# Substitutions in an antibody Fv modelled against an Emiliania huxleyi U-box protein

The target is a U-box domain-containing protein from Emiliania huxleyi.

Target sequence: MPARSRAQLEVPRDERRAAEAQGPSSAAEAPAPREEEPPADFICPITTELMSDPVMAADGHSYERSAIERWLATKSTSPMTGEALVHSFLAPNHTLRRMIREWEEANAR

Starting Fv, with VH and VL each numbered sequentially: VH: EVKLQESGGGLVQPGGSMKLSCVASGFTLSDYAMSWVRQSPEKGLEWVAEINNEVLDSATHYAESVKGKFIISRDDSKSRLYLQMNSLRAEDTGIYYCVLLEFKGKYMHYWGQGTSVTVSS VL: DIQLTQSPAFMAASPGEKVTITCSVSSSVRYSFRHWYQQKSETSPKPWIYGTSNLVSGVPVRFSGSGSGTSYSLTISSMEAEDAATYYCQQARRGSSTFGGGTKLEIK

In silico complex, binder last:
């Protein structure tokens, strides 16, 4: 059963962004420990690198803006699922951008 | 259904050359990064090379052990991945797998059945 | 550069026994990913666990992955006959990848 289901991978990522926008304040949290493996949700599916300018596509997944723009220049499918996208509009994901920057600063050097 | 089928292996003398091919079906090859991985009893699994998708300009990377003698390439219009192997030595002997790298880039989602390469006189 | 030391190289376990296979990385590498693959005789490797702890679709829940820093492991909570296989760890990083030497796991 090695095949990765498109539905499995899509659902957890889409749900996380909405929850984080409404989540609790981080004011009382201890500093995050340093980690070498980035959270999976911070990685662009196209580039396989941490995103610096995450945008959400019609499939509900976030991508590096420059990568998904190049993708959509010649393709109309989701990089995650291979299914057709209903539109090509890209929405900035400011919450994810902040979380990635904070994670990166905590683990940088 | 994703399928990867390698071919082009066989017996080759030391110093010789060989070109492996991988036919991909069930997905659009240009959308994905691809890799070659080899396996031998002595070394187990060993990553050989990768080539990124079209959006990343099909950028290539090689294991230090093959840099300068192997060339990975792709022909997306024919749904084929290639590995040109030059200056072959006994330690290049093994089963060579064509691998689809998907989501997260370094995760080897689908593997072909492998093609056997033997470098011996 | 990076070496993965996988242990044990060989192990046998009785049905129901807990199994732990460990992979040690010679040095911690930023922005790297840790994966596991299962390979049965005369077949190609199959992805099994990705990103340290995420089970590939279809992998039985008795499998788990954990670890941080330079050490990570694959655990089978209760060995079953179908789990007999060779397991490989992998560290993937920008432009490079390294595999462990493998663990041959047999059923007693």
């Amino acid at each position: 059963m090695p095949a990765r289901s498109r539905a499995q991978l899509e659902v957890p990522r889409d749900e996380r962004r909405a929850a984080e926008a409404q989540g609790p304040s981080s004011a009382a949290e201890a500093p995050a420990p340093r980690e070498e493996e980035p959270p999976a949700d911070f990685i662009c599916p196209i580039t396989t690198e941490l995103m610096s300018d995450p945008v959400m596509a019609a499939d509900g997944h976030s991508y590096e803006r420059s990568a998904i723009e190049r993708w959509l220049a010649t393709k109309s499918t989701s990089p995650m699922t291979g299914e057709a996208l209903v539109h090509s509009f890209l929405a900035p994901n400011h919450t994810l951008r902040r979380m990635i920057r904070e994670w990166e600063e905590a683990n940088a050097r | 259904e994703v399928k990867l089928q390698e071919s082009g292996g066989g017996l080759v003398q030391p110093g010789g050359s060989m070109k492996l091919s991988c036919v991909a079906s069930g997905f659009t090859l240009s959308d994905y990064a691809m890799s070659w991985v080899r396996q031998s009893p002595e070394k187990g699994l060993e990553w050989v090379a990768e080539i990124n998708n079209e959006v990343l300009d099909s950028a290539t990377h090689y294991a230090e052990s093959v840099k300068g003698k192997f060339i990975i390439s792709r022909d997306d219009s024919k749904s084929r991945l290639y590995l040109q192997m030059n200056s072959l030595r006994a330690e290049d002997t093994g089963i060579y797998y064509c691998v689809l790298l998907e989501f997260k880039g370094k995760y080897m989602h689908y593997w072909g059945q492998g093609t056997s390469v033997t470098v011996s006189s | 550069d990076i070496q993965l030391t996988q242990s044990p190289a060989f192990m046998a376990a009785s049905p129901g026994e807990k199994v732990t296979i460990t992979c040690s990385v010679s040095s911690s590498v930023r922005y790297s990913f840790r994966h596991w693959y299962q390979q049965k005789s005369e077949t190609s490797p199959k992805p099994w666990i990705y990103g340290t702890s995420n089970l590939v679709s279809g992998v039985p829940v008795r499998f788990s992955g954990s670890g941080s820093g330079t050490s990570y492991s694959l655990t089978i909570s209760s060995m079953e006959a179908e789990d007999a296989a060779t397991y490989y760890c992998q560290q993937a990083r920008r432009g490079s990848s390294t595999f462990g030497g493998g663990t041959k796991l047999e059923i007693k």

All structures and binding outcomes described here are computational predictions, and none has been measured.

## 1. VH K104Q/VL Y31K

This mutant is predicted to destabilize the complex relative to the starting design, which remains the template. In that design, VH K104 in CDR-H3 lies against target A40, while VL Y31 in CDR-L1 contacts target L50 and W103 and forms a main-chain hydrogen bond with E36. The mutant cannot be placed reliably. Lysine probably suits the nonpolar L50/W103 surface less well than a ring does, but either substitution could be responsible.

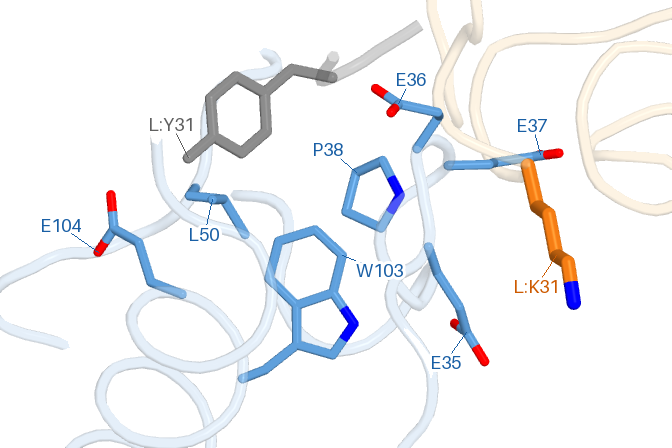
VL Y31K overlaid on the earlier pose near target E36, L50 and W103, with the old side chain gray, the new one orange and target residues blue. Dashes in these pictures mark polar contacts in a single prediction; the text counts only contacts that most of the models share.

## 2. VH Y32N/VL V29Y

Computed binding goes up, and this mutant becomes the template. VH position 32 in CDR-H1 has no persistent target contact as either tyrosine or asparagine. In CDR-L1, VL V29 grazes target E36, and the tyrosine grazes E35 instead. The Fv adopts a different pose, but these marginal contacts do not explain the gain or show which substitution produces it.

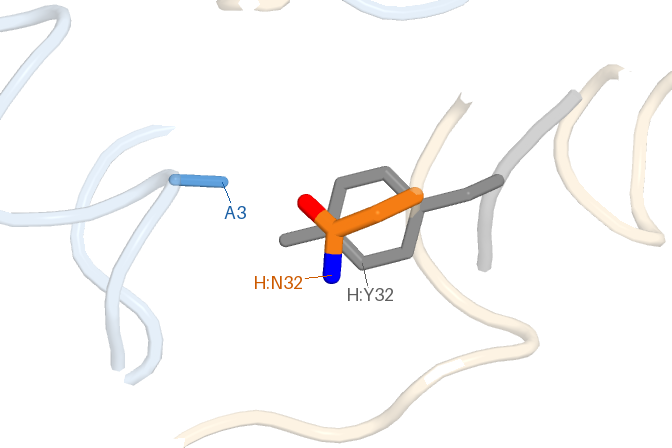
VH Y32N near target A3.

## 3. VH K104M/VL R94Y

Computed binding falls sharply, and the template is kept. There, VH K104 rests against target V11 and A40, and VL R94 in CDR-L3 forms a salt bridge with target E49. No dependable pose emerges for the mutant. Tyrosine cannot supply the charge that pairs with E49, a plausible cause of the loss, although the methionine also removes a positive charge and may contribute.

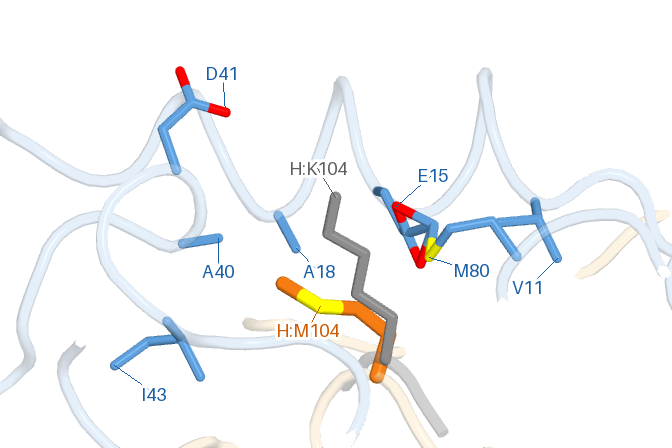
VH K104M with nearby target residues, including V11, A40 and D41.

## 4. VH F103M/VL R30I

Computed binding is essentially unchanged, so neither substitution is retained. In CDR-H3, methionine preserves the contact of VH F103 with target P45 and adds P79, and VH K104 also reaches P45 as the pose shifts. In CDR-L1, the hydrogen bond from the main chain of VL R30 to target E35 gives way to a glancing contact between isoleucine and E36. A flexible hydrophobic side chain appears able to replace the ring at VH 103, though a gain and a loss could be cancelling.

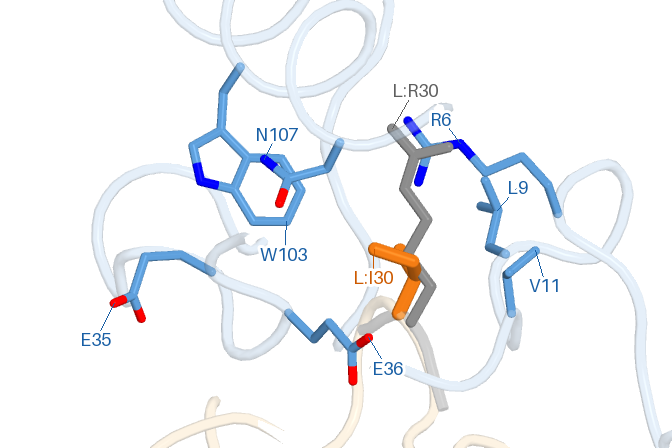
VL R30I near target E35, E36, W103 and N107, with the old binder overlaid on the new pose.

## 5. VL Y31F/S53P

The pair is predicted to destabilize the complex and is discarded. In the template, VL Y31 sits against target P38, L50 and W103 and hydrogen-bonds to E104 and, through its main chain, to E35. Phenylalanine keeps the nonpolar contacts, but both bonds disappear in a shifted pose, while the main chain of VH D31 gains one to target R4. The missing hydroxyl probably matters. VL position 53 in CDR-L2 has no lasting contact in either form, yet proline could alter the loop and share the blame.

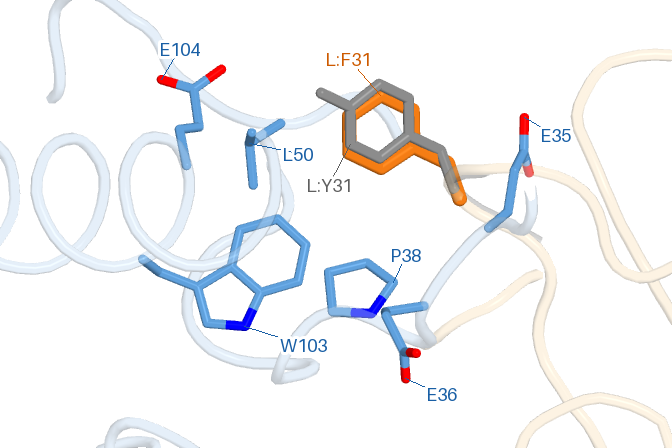
VL Y31F among target P38, L50, W103 and E104.

## 6. VL F33S

With this single CDR-L1 substitution, computed binding goes down, and the template stands. VL F33 covers target E37, P38 and I43, whereas serine only brushes E37 and the pose moves. The small polar side chain presumably leaves bare a largely nonpolar loop surface that the ring had buried.

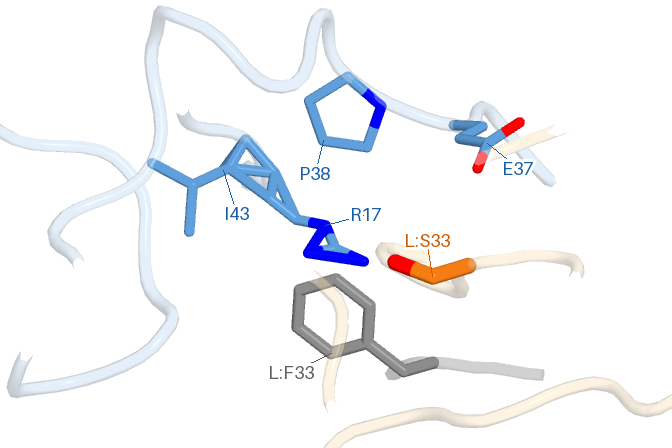
VL F33S near target E37, P38 and I43.

## 7. VL S57T

The predicted stability of the complex stays about the same, and the substitution is not adopted. Neither serine nor threonine at this CDR-L2 position engages the target consistently. As the pose adjusts, VL R34 comes against target E37 and VH D31 loses its packing against target K75. An extra methyl group here seems to matter little.

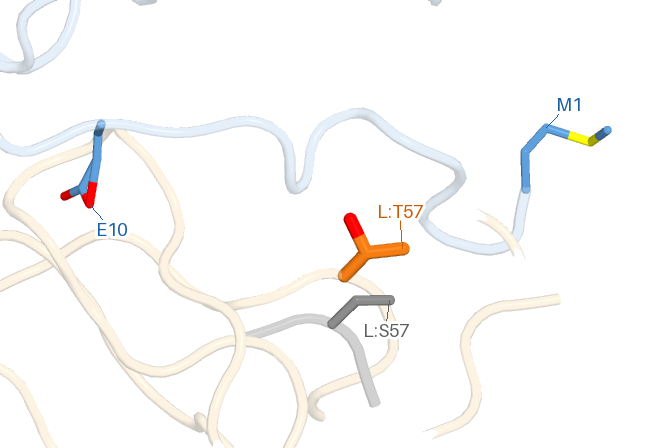
VL S57T with target M1 and E10.

## 8. VH K104P/VL Y29V

Computed binding drops for this mutant, which restores the starting valine at VL 29, so the template is unchanged. Proline at VH 104 still meets target A40 but no longer reaches V11, and VL 29 skims target E35 as either residue. In the shifted pose, VH F103 gains contact with target I43, and VH D31 no longer packs against K75. Proline is short, uncharged and restricts the backbone, any of which might disfavor it in CDR-H3, but its effect cannot be separated from the reversion.

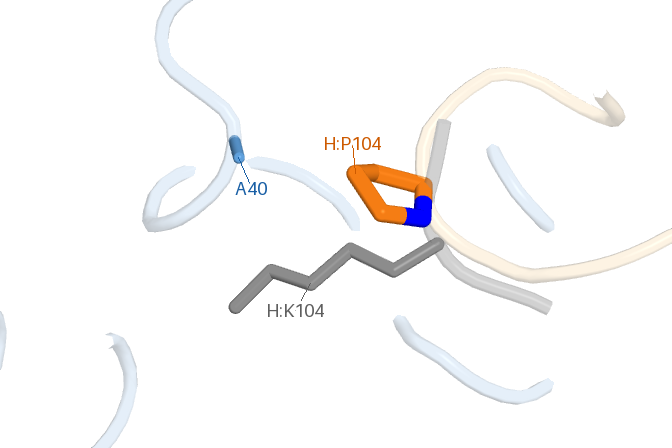
VH K104P beside target A40, with the old binder overlaid on the new pose.

## 9. VH V55W/K104I

These substitutions are predicted to destabilize the complex severely, and both are dropped. In the template, VH V55 in CDR-H2 nestles among target I46 and the helical residues R70 and W71, with its main chain hydrogen-bonded to R70. The mutant's placement is too uncertain to assign contacts. Tryptophan may be too large for the site that valine fills, while the replacement of VH K104, which lies on target V11 and A40, offers a second explanation.

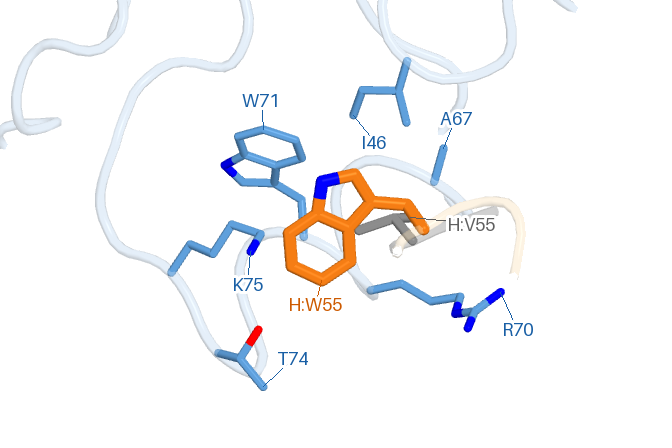
VH V55W overlaid on the earlier pose near target I46, A67, R70 and W71.

## 10. VH E102T/VL Y50R

Computed binding declines, leaving the template in place. VL Y50, a framework residue, lies against target E10 and V11 and hydrogen-bonds to the main chain of E10. Arginine holds none of these contacts in the shifted pose, even though its charge could complement E10. In CDR-H3, VH E102 only grazes target A3 and R6, and threonine makes no regular contact. The tyrosine has more to lose, making its removal the likelier cause.

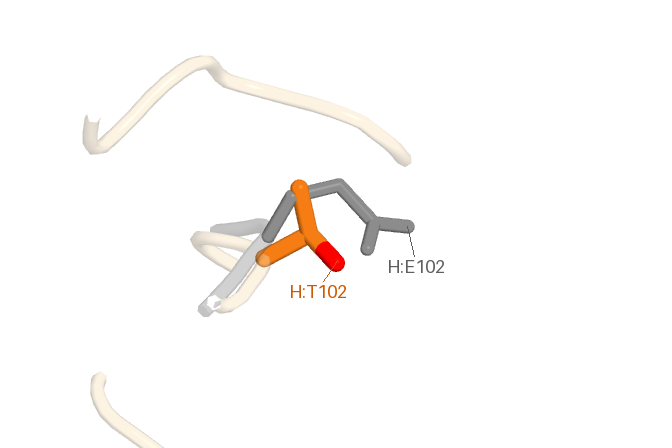
VH E102T, with the old binder overlaid on the new pose and no target residue close enough to draw.

## 11. VH Y110E/VL F33L

The mutant is predicted to destabilize the complex and is set aside. The pose shifts, and leucine at VL 33 retains target E37 and P38 but misses I43. Together with the serine in mutant 6, this suggests that the position needs the reach of an aromatic ring. VH position 110 in CDR-H3 has no sustained target contact before or after, although an indirect effect of the new charge is possible.

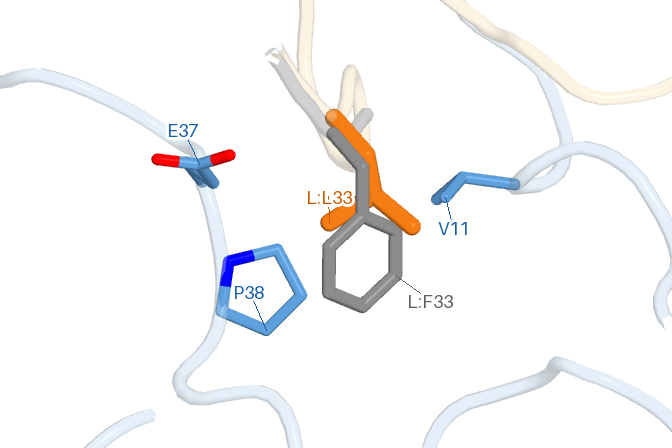
VL F33L near target V11, E37 and P38, with the old binder overlaid on the new pose.

## 12. VH H109Q

No appreciable change in computed binding follows, and histidine is kept. In the template, this CDR-H3 residue has no stable contact with the target. Glutamine lightly touches target A3 and S5 after a shift in pose, apparently too little to matter.

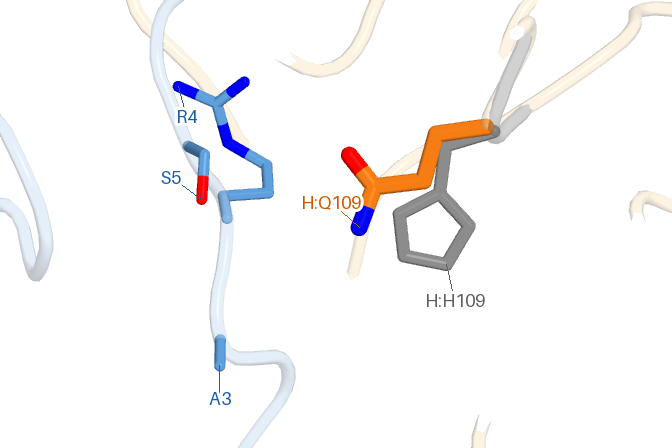
VH H109Q near target A3, R4 and S5, with the old binder overlaid on the new pose.

## 13. VL F33Y

Computed binding holds level, and the template keeps its phenylalanine. Tyrosine covers the same target residues, E37, P38 and I43, and the adjusted pose adds a hydrogen bond between VH N32 and target S5. Of the replacements tried at VL 33, only this one preserves both the I43 contact and computed binding, supporting the inference that the ring is what counts.

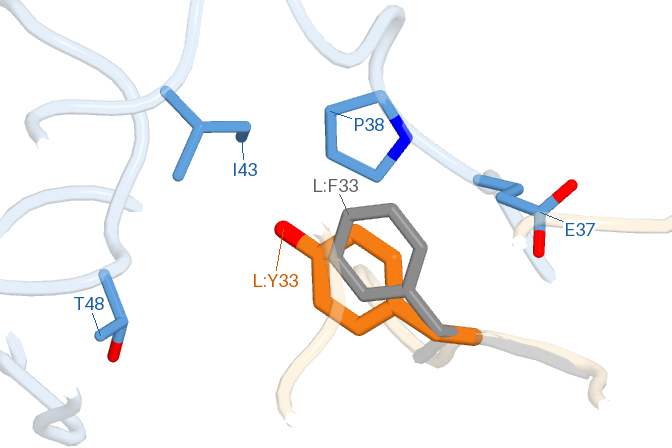
VL F33Y with target E37, P38, I43 and T48, with the old binder overlaid on the new pose.

## 14. VH D31F/VL S28Y

Computed binding goes down, so the pair is not carried forward. VH D31 in CDR-H1 lies against target W71 and K75 and forms a salt bridge with the lysine. Phenylalanine still touches both and adds S5, but cannot pair with the charge. In CDR-L1, the contact of VL 28 moves from target E35 to E36 as the pose shifts. The added nonpolar contact probably fails to repay the lost salt bridge, though neither substitution is tested alone.

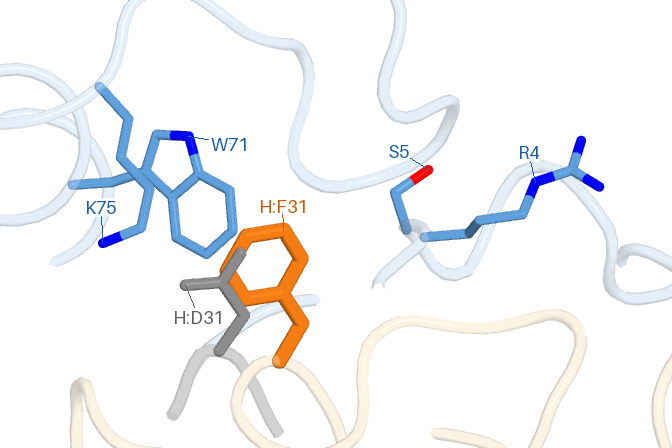
VH D31F near target S5, W71 and K75.

## 15. VH T28I/VL Y29I

This combination is predicted to stabilize the complex and becomes the new template. VH position 28 in CDR-H1 makes no consistent contact either way, and VL 29 trades a light touch on target E35 for one on E36. The clearer changes involve other residues as the pose shifts: VL S28 settles against E36, and VL Y31 and S32 form main-chain hydrogen bonds with its backbone, while VH D31 loses packing against target K75. Isoleucine at VL 29 may help align CDR-L1 with the target loop, but the gain belongs to the pair.

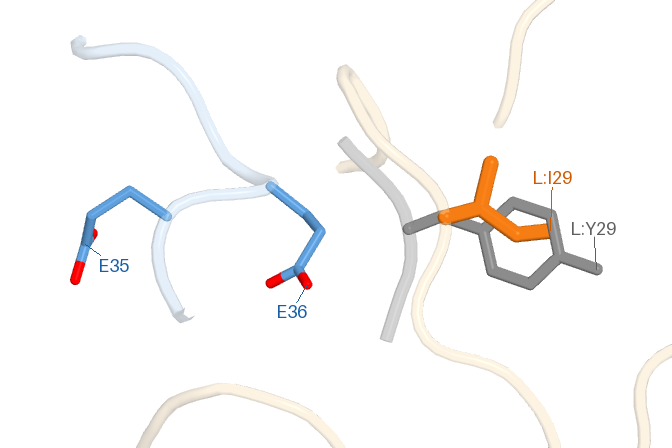
VL Y29I beside target E35 and E36.

## 16. VH A33F

Computed binding rises, and the substitution joins the template. Alanine at this CDR-H1 position has no steady hold on the target, whereas phenylalanine reaches target T48, probably filling unused space beside that loop. With the accompanying shift, VH V55 gains contact with target A67, and VL R30 hydrogen-bonds to the main chain of target E104. These gains evidently outweigh the loss of a salt bridge between VH E54 and target K75.

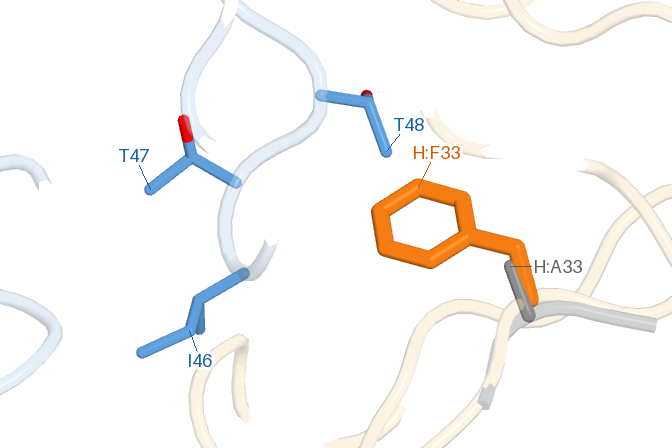
VH A33F near target I46, T47 and T48.

## 17. VL I29H/S32Y

These CDR-L1 substitutions are predicted to destabilize the complex, and the template is retained. Their own contacts remain marginal, with VL 29 near target E36 and VL 32 near E36, E37 and P38. As the pose moves, however, VL S28 loses its packing against E36 and VL R34 its packing against E37. The new rings may disturb the fit of the loop without adding useful contact.

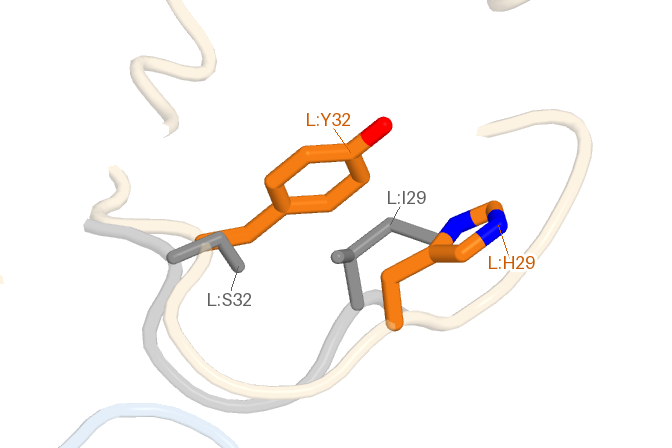
VL I29H/S32Y, with no target residue close enough to draw.

## The resulting design

Mutant 16 is the best design overall, differing from the start by VH T28I/Y32N/A33F and VL V29I. Its computed binding is far higher than that of the starting Fv, and its interface is predicted with confidence.

Final sequence: VH: EVKLQESGGGLVQPGGSMKLSCVASGFILSDNFMSWVRQSPEKGLEWVAEINNEVLDSATHYAESVKGKFIISRDDSKSRLYLQMNSLRAEDTGIYYCVLLEFKGKYMHYWGQGTSVTVSS VL: DIQLTQSPAFMAASPGEKVTITCSVSSSIRYSFRHWYQQKSETSPKPWIYGTSNLVSGVPVRFSGSGSGTSYSLTISSMEAEDAATYYCQQARRGSSTFGGGTKLEIK

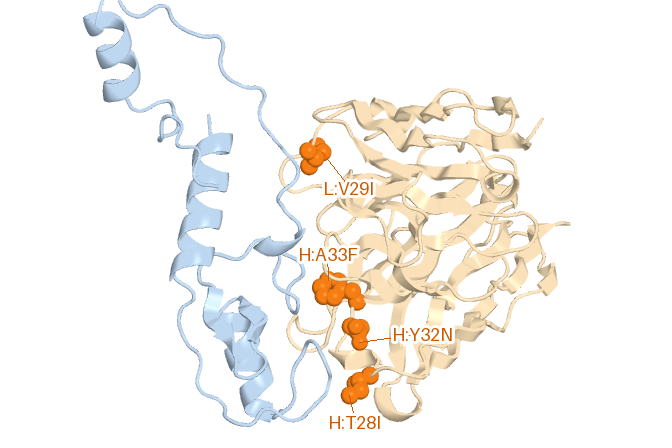
The final complex, with the target pale blue, the binder pale orange and side chains that differ from the start shown as orange spheres.

## What the predictions favor

On the VL side, the predictions favor a CDR-L1 that follows the target's E36–P38 loop. VL 31 suits tyrosine, which covers target L50 and W103 and hydrogen-bonds to E104 and the E36 backbone. VL 33 needs an aromatic ring, phenylalanine or tyrosine, spanning target E37, P38 and I43. Arginines at VL 34 and 94 complement target E37 and E49, and isoleucine at VL 29 accompanies a closer fit of the loop.

On the VH side, they favor nonpolar side chains around the target's P45–T48 loop: phenylalanine at VH 33 against T48, the only gain traced to a single substitution, compact valine at VH 55 among I46, A67, R70 and W71, and phenylalanine or possibly methionine at VH 103 against P45. Aspartate at VH 31 pairs with target K75. Lysine is the safest choice at VH 104, since every mutant replacing it lowers computed binding, though always alongside another substitution.

The clearest change to avoid is shrinking VL F33. Paired substitutions also argue against removing the charges of VH D31 and VL R94, replacing VL Y31 or Y50, and placing bulky rings at VH 55 or VL 32.